Researcher: The target is a Flavobacterium acetyltransferase of the GNAT family, or possibly one domain of it: MPIELKKIDASELIPIRHLVLRDGRPIETCIFEGDTLSSTIHFGLFFEHELIGVASLYSSKNKKLSNADQYQLRGMAILPKYQQKGFGRRLLEHCENQLKTQSNRLLWFHAREKAVPFYKKLGYTILGDFFIIESIGPHVVMYKNLSSE

The starting nanobody is: QVQLQESGGGLVQAGGSLRLSCAASEHDSSINAVGWFRQAPGKEREFVAAIELSDGKTYYADSVKGRFTISRDNAKRTQYLQMSSLKPEDTAVYYCAAQYSSRRGSYEDYDYYWGQGTQVTVSS

Predicted starting complex, target first:
Amino acid sequence: MPIELKKIDASELIPIRHLVLRDGRPIETCIFEGDTLSSTIHFGLFFEHELIGVASLYSSKNKKLSNADQYQLRGMAILPKYQQKGFGRRLLEHCENQLKTQSNRLLWFHAREKAVPFYKKLGYTILGDFFIIESIGPHVVMYKNLSSE
Amino acid sequence: QVQLQESGGGLVQAGGSLRLSCAASEHDSSINAVGWFRQAPGKEREFVAAIELSDGKTYYADSVKGRFTISRDNAKRTQYLQMSSLKPEDTAVYYCAAQYSSRRGSYEDYDYYWGQGTQVTVSS
């Protein structure tokens, strides 16, 4: 399978974020705070030289989690025709591996309710209760300790 | 400080109906959604239903879709949970919740005002 996972610029995220995560909303909602910070890492998943998926890692703490070294995953998206084919797992694993080359740290995110089973299979744990993100629906915090081996 | 007062719980036979109510003691403009959770003995608290205050959009857990209906009277600061076709597995303490958010930069922190809970018991 000609799959390539590599760091990309923030501007390359926007079309996929818009189509998958912000369909029907203004394009500026696809720009997340911190996208241009040097500590932020953006990844693209390329299949047959086409960008089909994106994810972003931010140095950001959730106050309800005690780990001092935390990253937040945001903007994880796979183009619809490539969903349910293992590409999401490959992209998330790549993000995890990028962080594992550092000190011991925690990766967390706001998981959409429908994606919780997917993340549980990948070893993520729910923290707390579901909450509503306006116009998007129920989410919950999920997290995983990323130990160096 | 917002306080939530639940009412309407009780004992009901399977197949029956109950209507839960929850009134907020005061207005809080940071509240963006209200809803209901439940907790059965030995289980974690689970989401049941919610309604957004801005546009009235509703959300339901799969286990209650088609049987429960959430609604809101904004003038009374009161939400309702109409429970129909009740089953013994719906037995739980039901908690009213009002979700509020606060912003620090782009980070949005979500937290809750909680009611004290009201017991719903469904007998077979």

Where do they meet?

Modeller: Mainly along the target's strands and loops from Asp129 to Pro138, which face the binder's framework and CDRs. CDR3 also reaches target Glu33, Lys63, Lys64 and Trp108. Numbering is sequential along each chain, with no antibody scheme. All structures and binding effects here are computed, not measured, and may be mistaken.

Researcher: What does Y59L+R104E do to the binder?

Modeller: It is predicted to be strongly deleterious. Originally, Tyr59 in CDR2 lies against target Ile132, Gly137 and Pro138, and Arg104 in CDR3 touches the similarly charged target Lys63. Glutamate might seem a better partner for lysine, but the variant has no reliable pose, and this pair alone cannot assign blame.

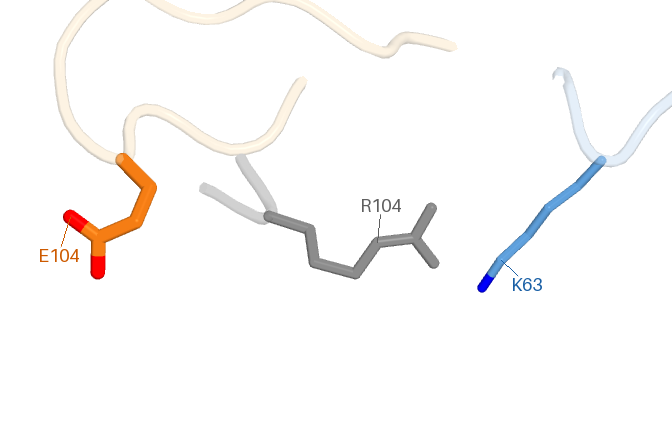
R104E near target Lys63, laid onto the earlier pose, with the old side chain gray, the new one orange and target residues blue. These views use one predicted model apiece and draw its polar contacts as dashes; the text follows the consensus of the predictions, so the two can differ.

Researcher: And G105R, in CDR3?

Modeller: It is predicted to be neutral. Glycine only grazes target Glu33, and arginine does the same, forming no salt bridge despite the opposite charge.

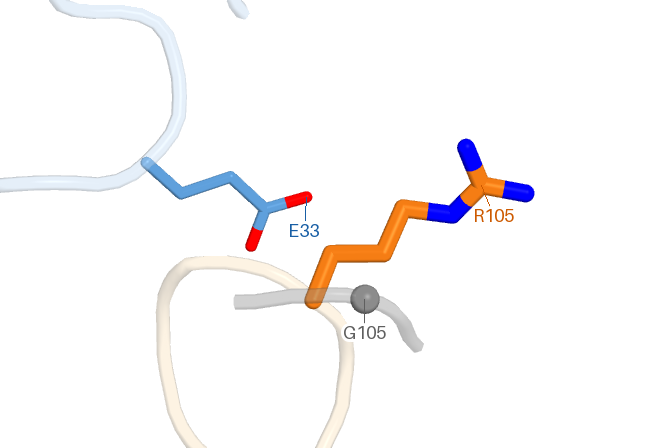
G105R beside target Glu33.

Researcher: What about Y59L alone?

Modeller: It comes out far behind in the prediction, again without a dependable pose. Leucine is hydrophobic, but probably cannot replace the broad, flat ring covering target Ile132, Gly137 and Pro138. This replacement suffices to explain the earlier pair's result, leaving the effect of R104E unknown.

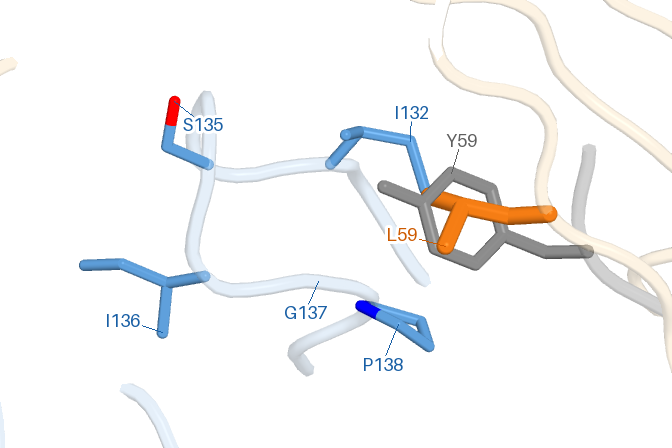
Y59L with target Ile132 and Ser135 through Pro138.

Researcher: How does R104A fare?

Modeller: The calculation disfavors it. Alanine removes the like-charge pairing with target Lys63, but keeps no lasting contact of its own. Arginine's long side chain apparently contributes more than any repulsion costs.

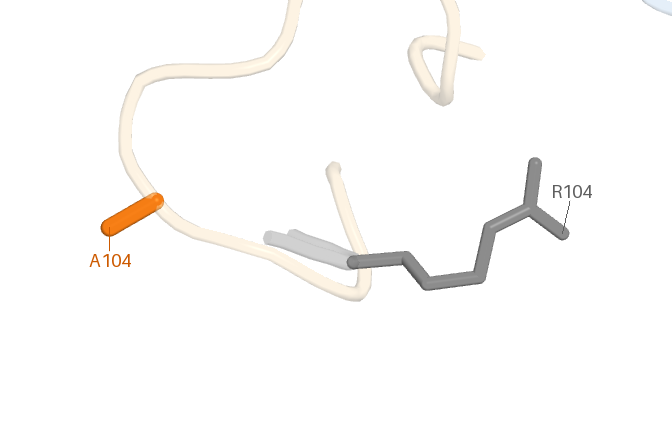
R104A, with the old binder laid onto the new pose and no target residue close enough to draw.

Researcher: What happens with S54D, in CDR2?

Modeller: It is predicted to impair binding. Serine only brushes target Glu134, whereas aspartate puts a negative charge close to it. Binder Glu52 is already near that glutamate, so added repulsion is a plausible cause.

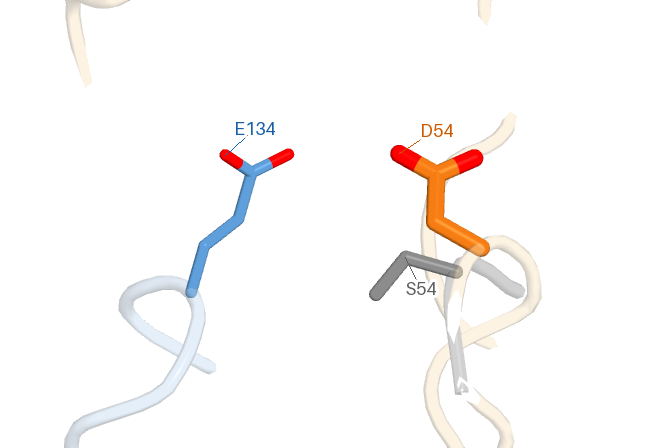
S54D beside target Glu134.

Researcher: And G105K?

Modeller: The prediction is essentially unchanged. The faint touch on target Glu33 disappears, and lysine finds no regular partner, although binder Tyr59 picks up target Ile136. The starting design remains the incumbent.

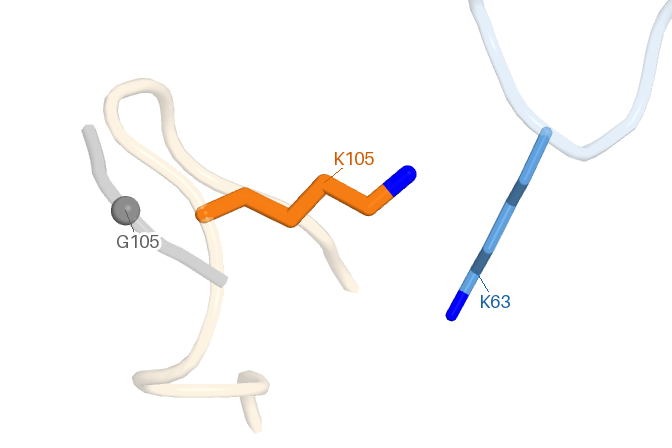
G105K and target Lys63, with the old binder laid onto the new pose.

Researcher: What does D55N do?

Modeller: It is predicted to be beneficial and becomes the incumbent. This CDR2 aspartate hardly touches target Ser135, while asparagine hydrogen-bonds to it. The amide is similar in size, can donate a hydrogen bond, and removes a negative charge near target Glu134. Either the bond or the neutralization could be helping.

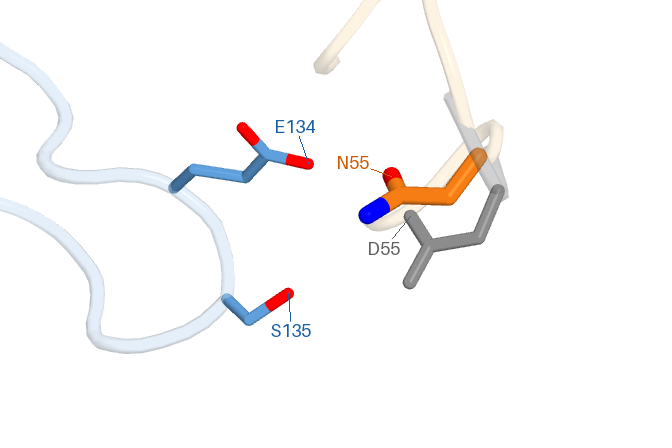
D55N with target Glu134 and Ser135.

Researcher: How about E52Q+D109T on that background?

Modeller: The pair is disfavored by the calculation. In CDR2, Gln52 keeps the hydrogen bond to target Ser135's backbone and sheds the like-charge pairing with Glu134, but loses contact with Ile132. In CDR3, Thr109 gives up aspartate's packing on target Lys63 and its salt bridges to Lys63 and Lys64.

Elsewhere, binder Ser54 gains a hydrogen bond to target Glu134, while binder Asn55 and Tyr107 let go of target Ser135 and Asn62, respectively. The lost salt bridges are a reasonable suspect, but neither replacement is isolated.

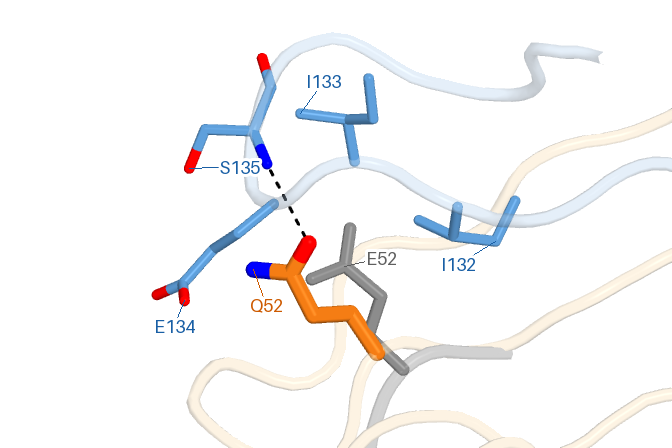
E52Q with target Ile132 through Ser135.

Researcher: And Y107T+Y110H, both in CDR3?

Modeller: This variant comes out behind in the prediction. Tyr107 hydrogen-bonds to target Asn62 and rests against Asn62 and Trp108, whereas Thr107 makes no persistent contact. His110 still meets target Phe131, but loses Ile133 and the backbone hydrogen bond to Lys64. Binder Ser106 and Asp109 also lose packing on target Glu33 and Lys63. Shrinking both side chains seems to loosen the loop, though their shares cannot be separated.

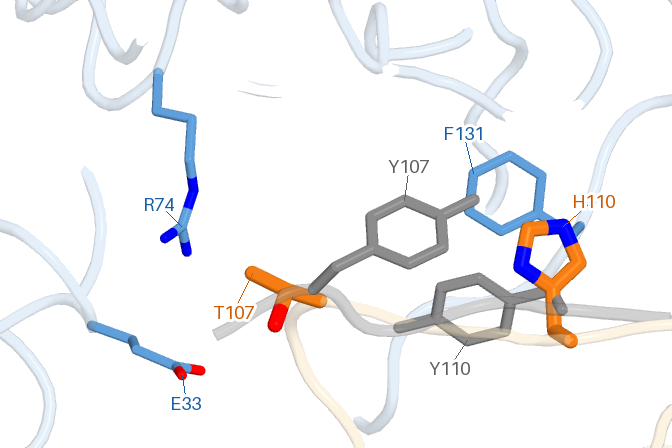
Y107T+Y110H with target Glu33, Arg74 and Phe131, the old binder laid onto the new pose.

Researcher: What about G56D, in CDR2?

Modeller: The calculation is indifferent to it. Neither residue settles against the target, which may be why an acid is tolerated here, unlike at position 54. Binder Ser54 gains a hydrogen bond to target Glu134 without a clear benefit.

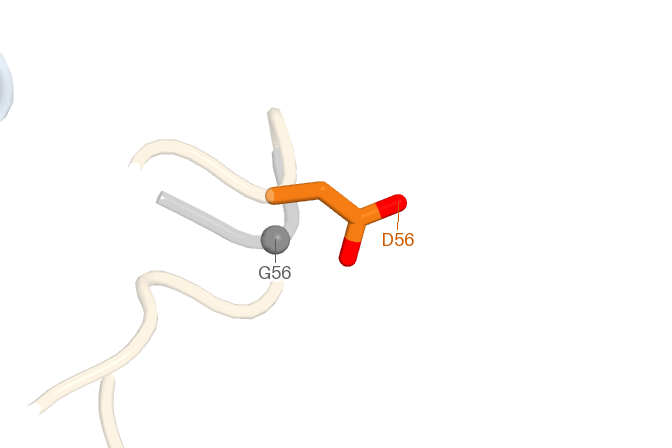
G56D, with no target residue close enough to draw.

Researcher: And D111Y, in CDR3?

Modeller: It comes out level in the prediction. Tyrosine lies against target Lys64, which aspartate only skims, but covering a flexible lysine apparently adds little. The incumbent still carries only D55N.

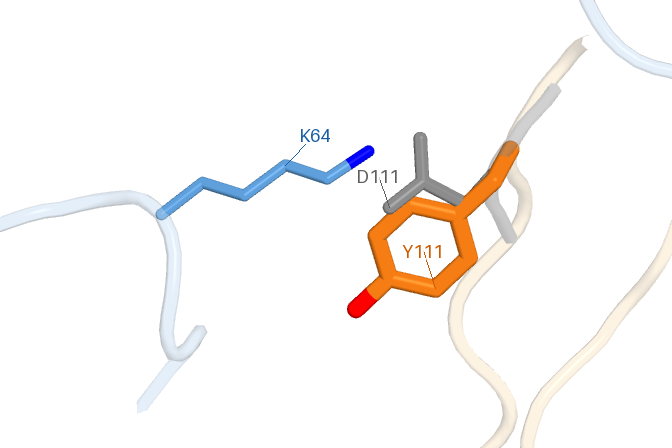
D111Y beside target Lys64.

Researcher: What does Y112H do?

Modeller: It is predicted to improve binding and is carried forward. In the incumbent, this CDR3 tyrosine packs against target Asp129 and Phe131 and hydrogen-bonds to the backbone of Asp129, Phe130 and Phe131. Histidine keeps only the bond to Phe130, and binder Asn55 loses its bond to target Ser135. The smaller ring may fit more easily, but the contacts do not explain the gain.

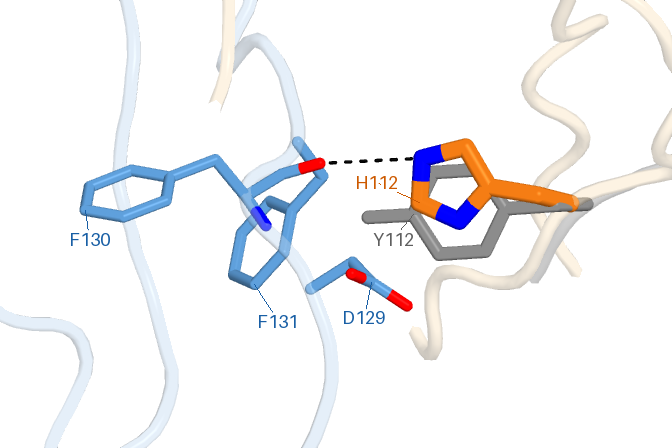
Y112H with target Asp129, Phe130 and Phe131.

Researcher: How does Y59W compare?

Modeller: It is predicted to be neutral, so tyrosine stays. Tryptophan preserves the packing on target Ile132, Gly137 and Pro138 and spreads onto Ser135 and Ile136. However, the hydrogen bonds from binder Tyr59 and Lys57 to Ser135's backbone vanish, perhaps offsetting that gain. Together with the leucine result, this suggests the position needs an aromatic ring.

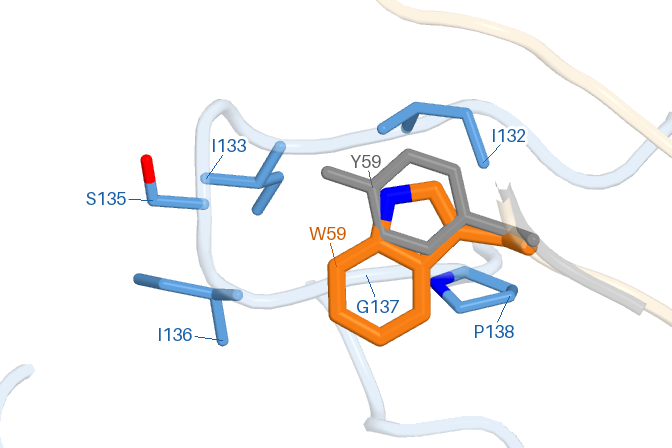
Y59W with target Ile132, Ile133 and Ser135 through Pro138.

Researcher: And S106I+Y107T?

Modeller: The calculation favors this pair, and both replacements join the incumbent. Ser106 touches only target Glu33, while isoleucine's larger, nonpolar side chain also reaches Leu37, Tyr58 and Ser60. Thr107 gives up target Asn62, keeps Trp108 and hydrogen-bonds to Ser60.

The same threonine has no stable partner in the Y107T+Y110H variant, so its role seems to depend on its neighbors. Isoleucine may seat the loop where threonine can reach, but neither replacement earns the credit alone.

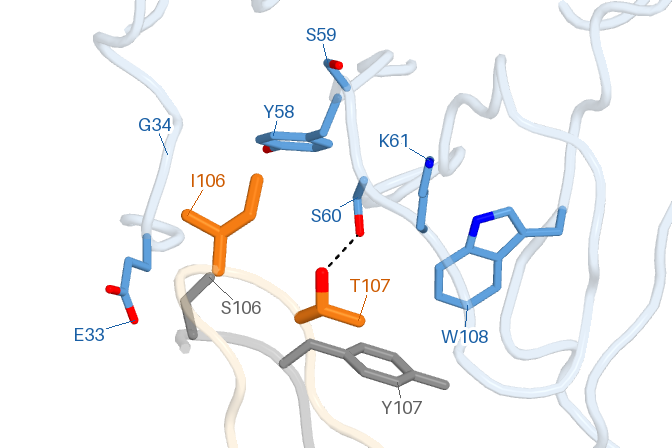
S106I+Y107T with target Glu33, Gly34, Tyr58 through Lys61, and Trp108.

Researcher: What happens with I106A+Y110D?

Modeller: Binding is predicted to be severely impaired, and no trustworthy pose emerges. Alanine is probably too short to span target Glu33, Leu37, Tyr58 and Ser60. Aspartate puts a charge where binder Tyr110 covers target His110, Phe131 and Ile133, a largely nonpolar surface. Either change, or both, could be responsible.

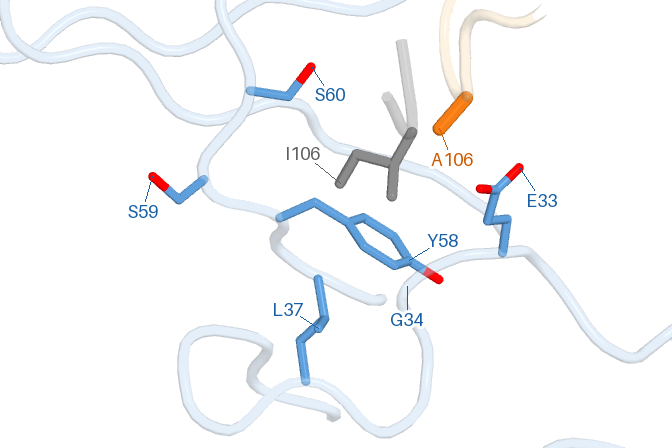
I106A laid onto the earlier pose, with target Glu33, Gly34, Leu37 and Tyr58 through Ser60.

Researcher: And D109E?

Modeller: It makes no appreciable difference to the prediction and is not kept. The longer glutamate preserves the charge and the contact with target Lys63, adding a hydrogen bond to that residue's backbone. Its extra flexibility may offset the new bond.

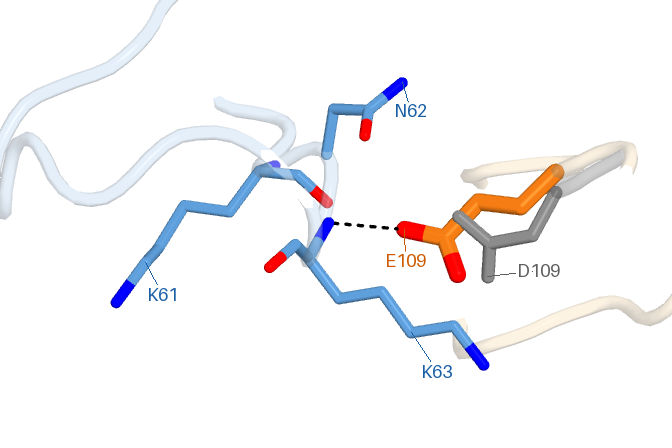
D109E with target Lys61, Asn62 and Lys63.

Researcher: Which design is best overall?

Modeller: The one carrying D55N+S106I+Y107T+Y112H, which comes out far ahead of the start in the prediction and has a confidently modelled interface: QVQLQESGGGLVQAGGSLRLSCAASEHDSSINAVGWFRQAPGKEREFVAAIELSNGKTYYADSVKGRFTISRDNAKRTQYLQMSSLKPEDTAVYYCAAQYSSRRGITEDYDHYWGQGTQVTVSS

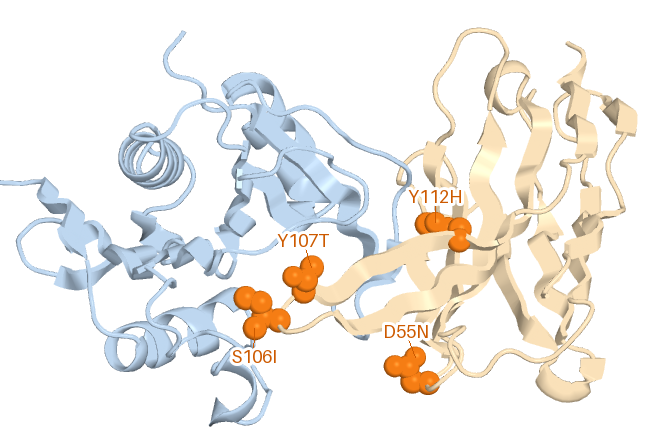
The final complex, with the target pale blue, the binder pale orange and side chains differing from the start as orange spheres.

Researcher: So what does this target want from a binder?

Modeller: The predictions favor nonpolar cover over target Phe130 to Ile133 and Pro138. Binder Tyr59, or tryptophan there, and Tyr110 supply rings. Ala33, Phe37, Phe47 and Ala50, never varied, complete that surface. Binder Glu52, Lys57, Gln99 and His112 hydrogen-bond to the target's backbone, and framework Arg45 pairs with target Asp129.

In CDR3, they favor a bulky hydrophobic residue at 106, against target Leu37 and Tyr58, together with a small hydroxyl-bearing one at 107, bonding to target Ser60. Histidine is preferred to tyrosine at 112, and either acid suits 109, beside target Lys63. Binder Arg104, which ends up bonding to target Lys61's backbone, is preferred to alanine.

Near target Glu134, they favor neutral polar residues at binder positions 54 and 55, so avoid aspartate there. Also avoid leucine at 59, and shrinking 110 together with 106 or 107. The replacements tried at 56, 105 and 111 offer no predicted gain.